Client: The target is a lipoprotein from Betaproteobacteria. What chemical problem does its site pose?

Consultant: A greasy helical stretch lies beside strands that mix polar, charged and nonpolar groups. A binder must cover the hydrocarbon without leaving buried polar atoms unpartnered. All structures and binding changes here are predictions, not measurements.

Client: The target sequence is: MTGCASVEMIKASPEKISSINGKTLTTVNYEKPDFIASTPEKAMFGVLGVIAMVSAGNDLVKNNNIDDPAVMLTKELKNKLADRLKSKEIKEVINLSDDSTNEIKKTVEAGSLVFDVKTLGWTFNYFPTNWTHYRVIYSARARLLDPVDGKIIAQVPCTYVSDDEKTAASYDQLTANNASLLKEKLTAAAKACGTIFEQNIFAG

The starting nanobody, numbered sequentially, is: EVQLQASGGGLVQAGGSLRLSCAASRSISDFFALGWYRQAPGKQRELVASIMWDGVTNYPDSVKGRFAISRDNAENTVYLQMNSLKPEDTAVYYCNTATWSGRQFWGQGTQVTVSS

A model of the two together, with the target as the first chain:
């Protein structure tokens, strides 16, 4: 995803970890982002068709109760991070609309470290050579922040693509049965990104 | 905030070629879609070419095979190569972009005039 391409990898140094041990860990998640359901009939309208792709994608997410993978990622990682940081308490902030360090500082307890996971983009798109079949694409970013100084201690991007042409599903297959296959592919994306985040937050 | 600057328009004889450029004030790799539209006097603005973030292009039948959209991420520029131009291609040409949330940004137009 183009948004993920601009996200710099920053790993937490052992020296920095030593200086922040014992702080409360606050996890932050964000409002569910727009989903882009990129289909050939909407793509025929070019750039203006993206409005309809977003509308269709958000309806699909709402009607099938599709969760933001970043929430699962936070749940799976928070205890491991708290153990590594020797945090005695984990707190939670959800549905934030703005990921700037100034806005995060307003919502978290003074002296708390922040772990956030943000979905930067989630979509499915057809193949140029096969317009009836789709790959699921997921991009996310995890950060460890100290809001007192506004410094990013760690920042890790992830991009996941579900399929090639041989393994891709049709639109009907993805969306059948309360979008169970789409949900399965998004869960796989979250698990892949979780591994990447776990491996890359700390330098040592 | 995104600034788009379209250029390369002008007067050309039928059968000729032009290349339009659209320079962006930030990385074009950040957008879901980039494209060109045109508007002739008294007509609705219409799609000419689009390119998605993954390289998928779309053209209406009226220009397919004659026009090609491309991008250069290093130069932050989108191009429209127009070949075999016809008087019917006379219009103001606009470039635009959409973000991953569907937000649109438009450039100023550049006039293309094709004489018979």
């Amino acid at each position: 995803m183009t948004g993920c391409a601009s996200v710099e990898m920053i790993k937490a140094s052992p020296e920095k970890i030593s200086s922040i041990n014992g702080k409360t860990l606050t996890t932050v998640n964000y409002e569910k982002p727009d989903f882009i359901a990129s289909t050939p009939e909407k793509a025929m309208f070019g750039v203006l068709g993206v409005i309809a792709m977003v509308s269709a994608g958000n309806d699909l997410v709402k009607n099938n109760n599709i969760d933001d993978p970043a929430v699962m990622l936070t749940k799976e990682l928070k205890n491991k991070l708290a153990d590594r940081l020797k945090s005695k308490e984990i707190k939670e902030v959800i549905n934030l609309s703005d990921d700037s360090t100034n806005e995060i500082k307003k919502t978290v307890e003074a002296g708390s470290l922040v772990f956030d996971v943000k979905t930067l983009g989630w979509t499915f798109n057809y193949f140029p050579t096969n317009w009836t079949h789709y790959r699921v694409i997921y991009s996310a970013r995890a950060r460890l922040l100290d809001p007192v100084d506004g410094k990013i201690i760690a920042q890790v991007p992830c991009t996941y693509v579900s399929d090639d042409e041989k393994t891709a599903a049709s639109y009907d297959q993805l969306t059948a049965n309360n979008a169970s296959l789409l949900k399965e592919k998004l869960t796989a994306a979250a698990k892949a990104c979780g591994t990447i985040f776990e491996q890359n937050i700390f330098a040592g | 905030e995104v600034q788009l600057q379209a250029s390369g328009g002008g007067l050309v004889q039928a059968g000729g070629s032009l290349r339009l450029s659209c320079a962006a004030s930030r990385s074009i790799s950040d957008f879901f879609a980039l494209g060109w539209y045109r508007q002739a006097p008294g007509k609705q603005r219409e799609l000419v070419a689009s390119i998605m973030w993954d390289g998928v292009t779309n053209y209406p039948d009226s220009v397919k095979g004659r026009f090609a959209i491309s991008r250069d991420n290093a130069e932050n520029t989108v191009y429209l190569q127009m070949n075999s131009l016809k008087p019917e291609d006379t219009a103001v040409y606009y470039c635009n972009t959409a973000t991953w949330s569907g937000r649109q940004f438009w450039g100023q137009g550049t006039q293309v005039t094709v004489s018979s």

Round one mutates the binder's CDR2 with S50->T + V56->P. What happens?

Consultant: S50 rests against target G46, and V56 against target Y126 and P128. The pair ranks far lower, with no reliable binding arrangement. Threonine's extra methyl may crowd the site, or proline may distort the backbone.

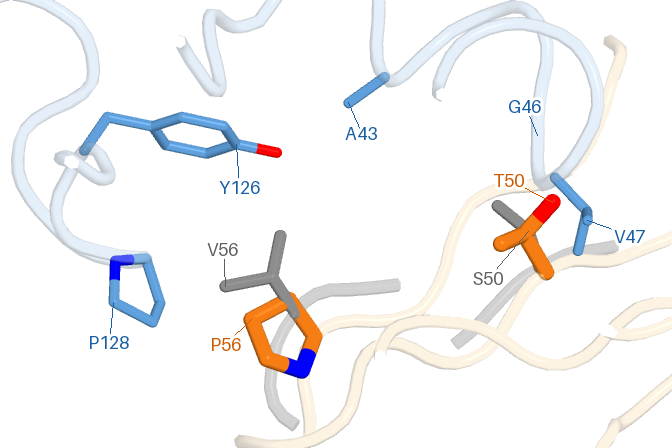
S50->T + V56->P near target G46, Y126 and P128, with old side chains gray, new ones orange and target residues blue. These views use one predicted model apiece and draw its polar contacts as dashes; the description keeps to bonds found in a majority of the models.

Client: And D30->N, in CDR1?

Consultant: D30 hydrogen-bonds through its backbone to target T2. The mutation is predicted to be severely damaging, leaving the placement uncertain. Asparagine keeps that backbone, so the contact does not explain it.

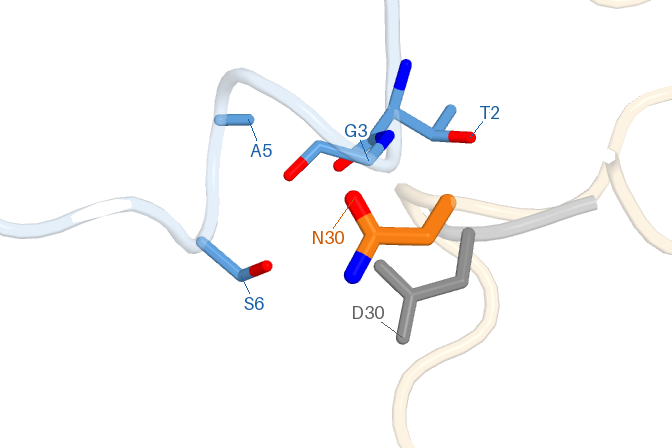
D30->N overlaid on the earlier pose, near target T2 and S6.

Client: What about T97->V + W100->Y, in CDR3?

Consultant: T97 grazes target V47, while W100 lies against target M1, I36 and T123. This ranks much worse, without a dependable pose. Tyrosine may cover too little surface, though valine could share the blame.

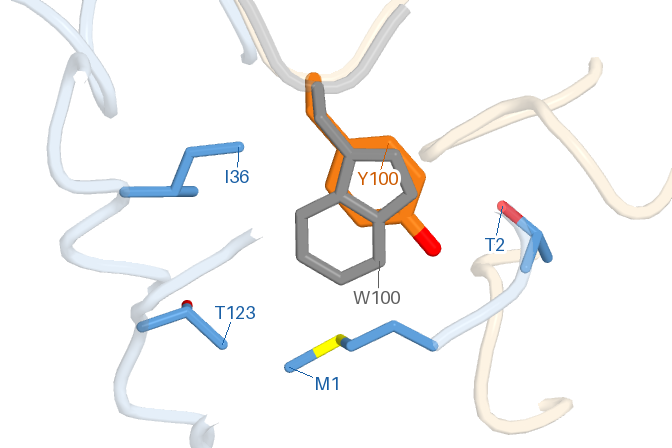
W100->Y overlaid on the earlier pose, near target M1, I36 and T123.

Client: Next is S29->N + N58->G.

Consultant: S29 has no lasting target contact; N58, in CDR2, hydrogen-bonds to the backbone of target A43. The ranking falls steeply and docking becomes uncertain. Glycine has no side chain to make that bond, one plausible cause.

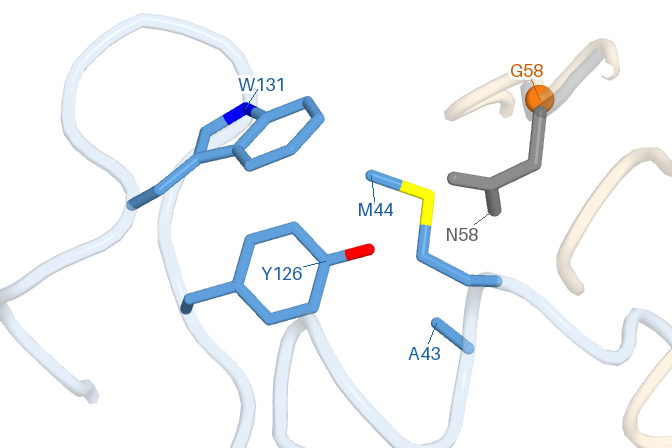
N58->G overlaid on the earlier pose, near target A43 and M44.

Client: How does F31->G + T99->W fare?

Consultant: F31 brushes target T2, and T99 brushes target V50. It ranks far lower, with no trustworthy complex. Removing one ring and adding another could reshape CDR1 and CDR3.

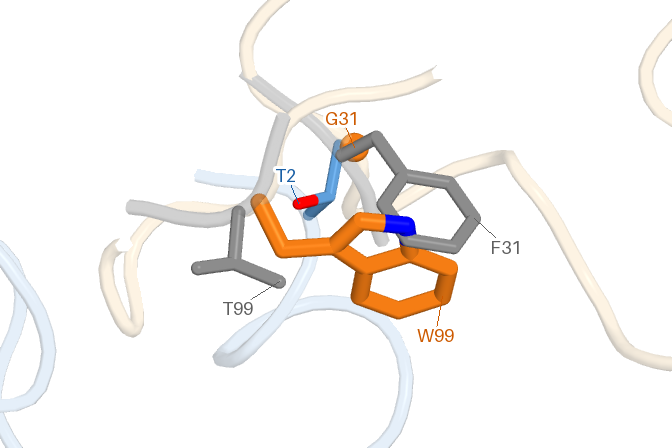
F31->G + T99->W overlaid on the earlier pose, near target T2.

Client: And N58->Y + W100->L?

Consultant: These replace the bond to target A43 and the ring against M1, I36 and T123. The pair is predicted to be very damaging, and its position is unresolved. Either loss could be responsible.

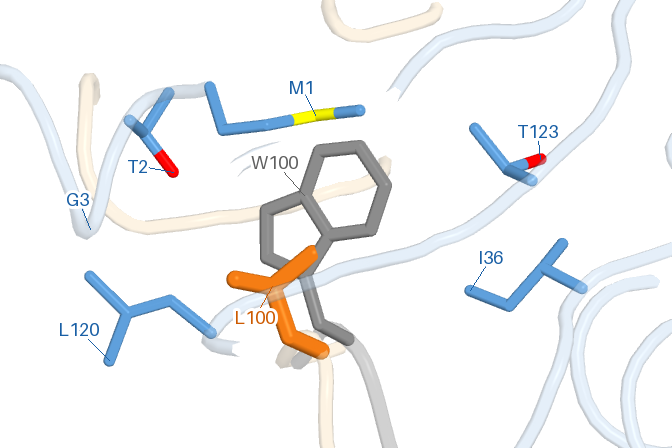
W100->L overlaid on the earlier pose, near target M1, I36 and T123.

Client: What about W100->L alone?

Consultant: That isolates the same ring. It too ranks far worse, lacking a credible pose. Leucine is also greasy, so tryptophan's broad, flat shape probably matters.

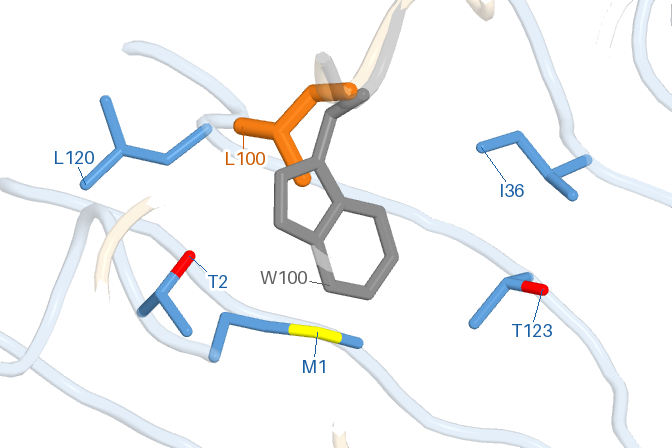
W100->L alone, overlaid on the earlier pose near target I36 and T123.

Client: Round eight is V56->I.

Consultant: Valine sits against target Y126 and P128. Isoleucine ranks higher and enters the working design. It keeps both partners, and its extra carbon probably fits them more snugly, although binder M52 loosens from target A43.

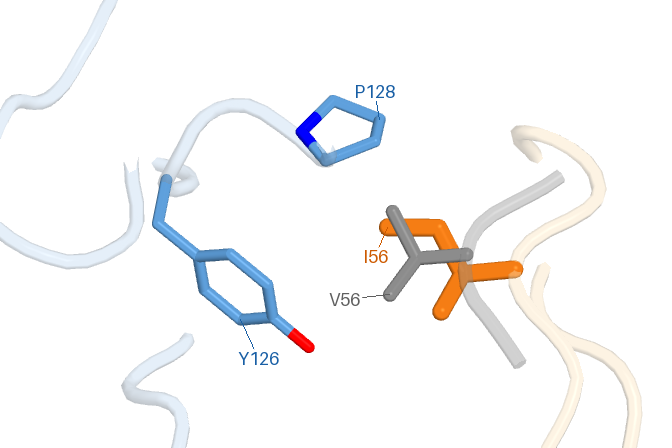
V56->I beside target Y126 and P128.

Client: Then A33->I + S101->R?

Consultant: A33, in CDR1, touches target V47; S101, in CDR3, skims target D34 and V54. The pair is predicted to be advantageous, and both stay. I33 spans target G46 and V47, while R101 lies along target L120 and hydrogen-bonds to T119's backbone. Binder F32 shifts from target V50 and M53 toward S38. The longer reach may outweigh repulsion between R101 and target K118, but neither mutation earns separate credit.

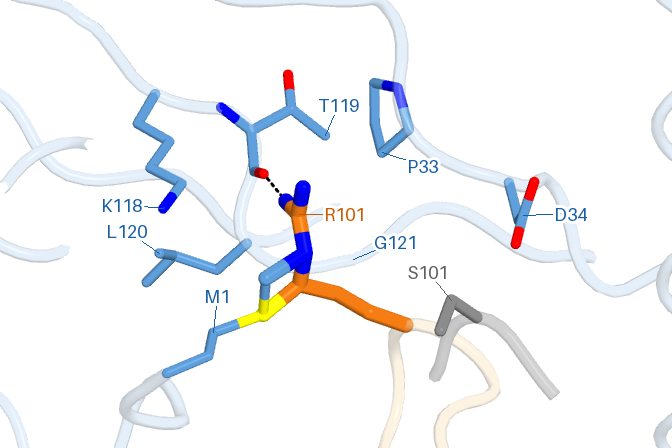
S101->R near target K118, T119 and L120.

Client: What does D54->I + N96->L do?

Consultant: D54, in CDR2, touches target P128 and forms a salt bridge with R135; N96, in CDR3, meets target V47. The result ranks much lower. I54 contacts target N125 and I137, and L96 still meets V47. Added hydrocarbon probably cannot repay the lost charge pairing, though leucine may also contribute.

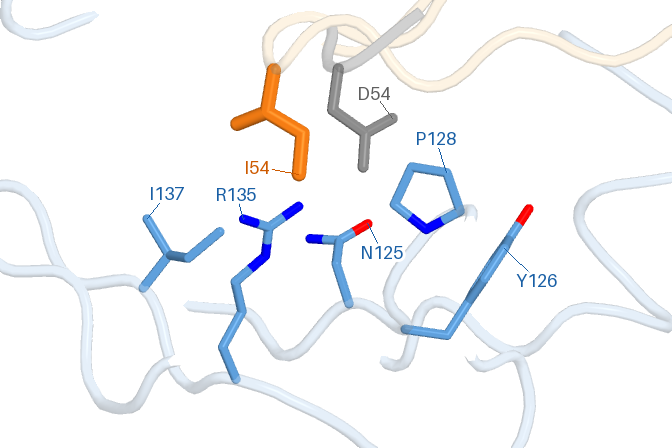
D54->I near target N125, R135 and I137.

Client: And R101->Y + Q104->R?

Consultant: R101 engages target T119 and L120; Q104, in CDR3, touches target V47 and hydrogen-bonds to its backbone. This ranks far worse, with no convincing placement. Tyrosine may not reproduce arginine's reach, or a charge may suit the greasy helix poorly.

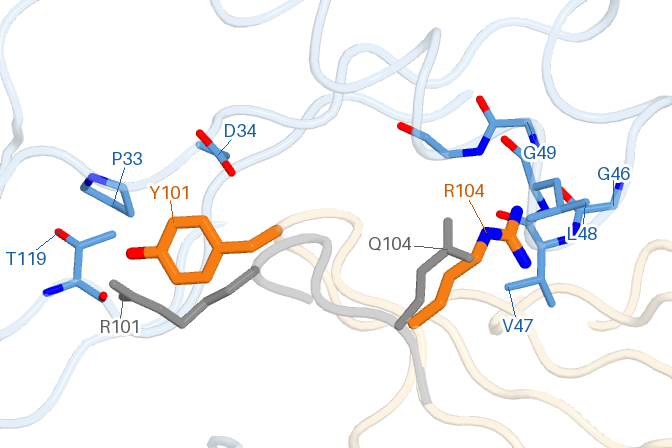
R101->Y + Q104->R overlaid on the earlier pose, near target V47 and T119.

Client: Next, F32->W + G102->A.

Consultant: F32 now nestles against target I36, S38 and N125, while G102, in CDR3, grazes target I36, V50 and V54. Heavy damage is predicted, and the pose is unreliable. Both add bulk where room may be scarce.

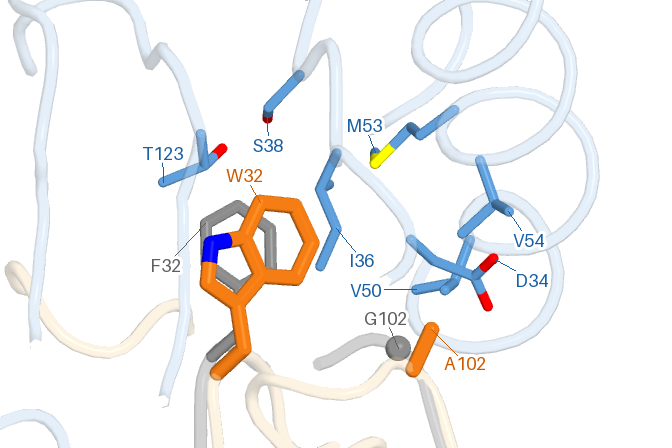
F32->W + G102->A near target I36, S38 and V50.

Client: What about reverting with I56->V?

Consultant: I56 covers target Y126 and P128. Valine ranks far lower. It keeps those partners, but binder D54 loses target P128 and binder W100 loses target I137, despite gains elsewhere. The extra carbon may help seat the wider interface.

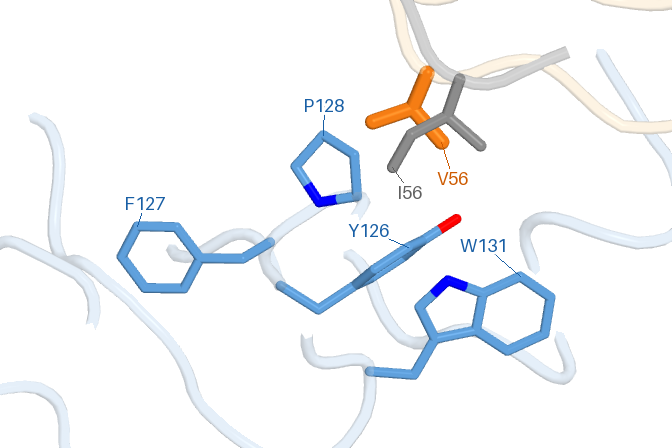
I56->V beside target Y126 and P128.

Client: And I33->L + M52->Y?

Consultant: I33 covers target G46 and V47; M52, in CDR2, only brushes target S38, A43, N125 and Y126. The variant ranks much worse and cannot be placed reliably. Leucine's different branching or tyrosine's rigid ring might not fit.

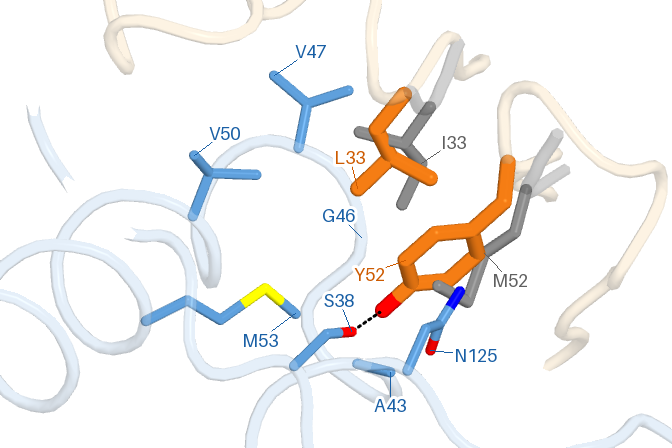
I33->L + M52->Y near target A43, G46 and V47.

Client: How about I33->L + R101->W?

Consultant: I33 has those same partners, and R101 its hold on target T119 and L120. Again the ranking drops sharply, with no dependable complex. Leucine is common to both rounds, but never appears alone, so losing arginine may be the cause here.

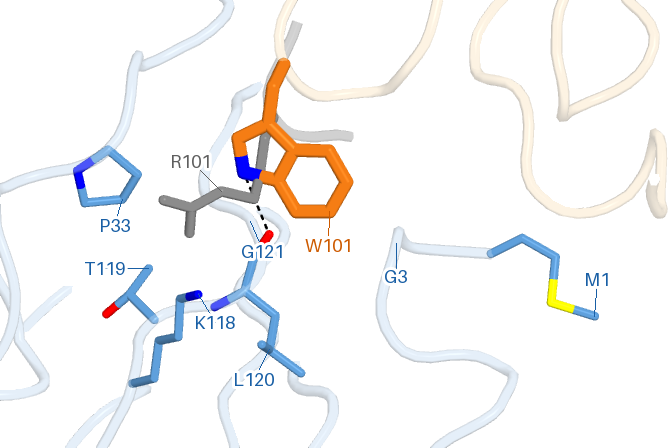
R101->W near target K118, T119 and L120.

Client: Round sixteen is W53->F + Q104->H.

Consultant: W53, in CDR2, leans on target R135 and I137, and Q104 bonds to target V47's backbone. The pair ranks better and joins the working design. F53 meets target N125 and I137. H104 gives up the hydrogen bond but contacts target V47, V50 and I51, while binder F32 regains V50. Fuller helix coverage may explain the gain, though the smaller ring at 53 could contribute.

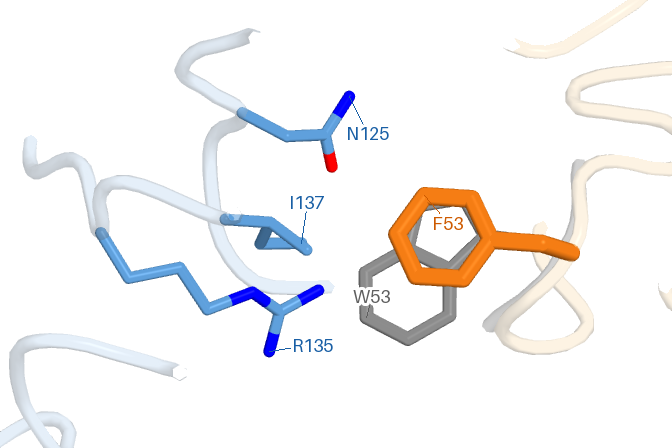
W53->F near target N125, R135 and I137.

Client: And I56->V in this setting?

Consultant: I56 still sits against target Y126 and P128. Shortening it is again predicted to be strongly damaging. Valine retains both and some contacts appear elsewhere, but binder F53 loses target N125 and binder D54 loses P128, again suggesting that isoleucine steadies its neighbours.

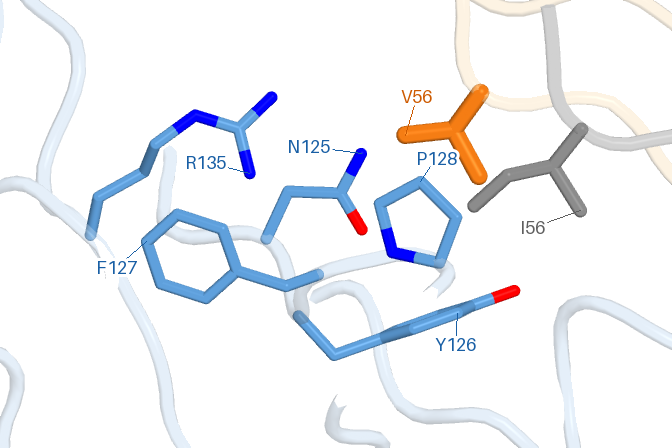
I56->V near target N125, Y126 and P128.

Client: What of G35->P + N96->R?

Consultant: G35, in CDR1, skims target V47, which N96 contacts more fully. This ranks far lower, without a credible pose. Proline may strain the binder's fold, or arginine may bury a charge against hydrocarbon.

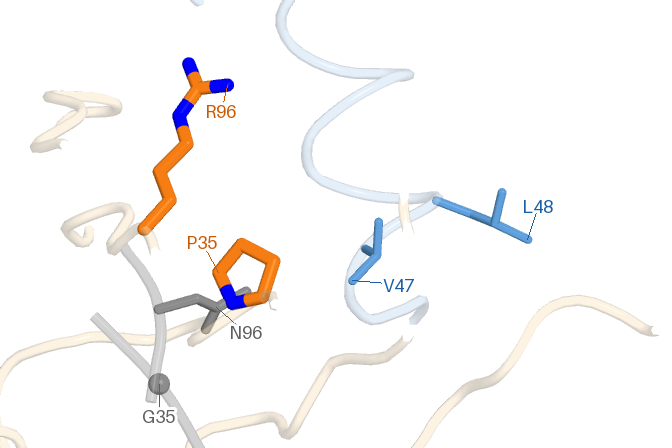
G35->P + N96->R near target V47 and L48.

Client: Which design comes out best overall?

Consultant: The one carrying A33->I + W53->F + V56->I + S101->R + Q104->H. It ranks far higher than the start, with a confidently predicted interface. Its sequence is: EVQLQASGGGLVQAGGSLRLSCAASRSISDFFILGWYRQAPGKQRELVASIMFDGITNYPDSVKGRFAISRDNAENTVYLQMNSLKPEDTAVYYCNTATWRGRHFWGQGTQVTVSS

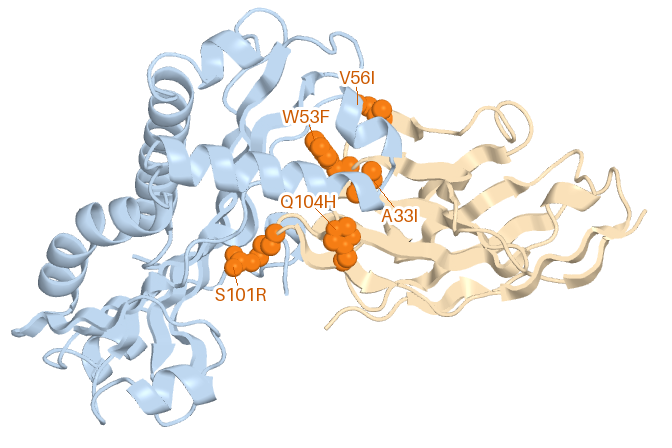
The final complex, target pale blue and binder pale orange, with changed side chains as orange spheres.

Client: So what does this target want?

Consultant: The predictions favor close, largely nonpolar coverage of target F45 through I51, supplied by binder F32, I33, L47, A98, H104 and W106. Binder Y37 and N58 add hydrogen bonds to the target backbone, although framework residues such as Y37 go untested.

The clearest preferences, from single mutations, are isoleucine over valine at binder 56, against target Y126 and P128; tryptophan over leucine at 100, finally against target T123 and I137; and aspartate over asparagine at 30, finally bonded to target S6. Paired mutations more tentatively support an acid at 54 facing target R135, phenylalanine at 53, and arginine at 101 reaching target T119's backbone.

The predictions argue against shrinking 56 or 100 and, less certainly, against proline at 35 or 56, extra bulk at 32 or 102, leucine at 33, and arginine at 96 or 104 beside the greasy helix.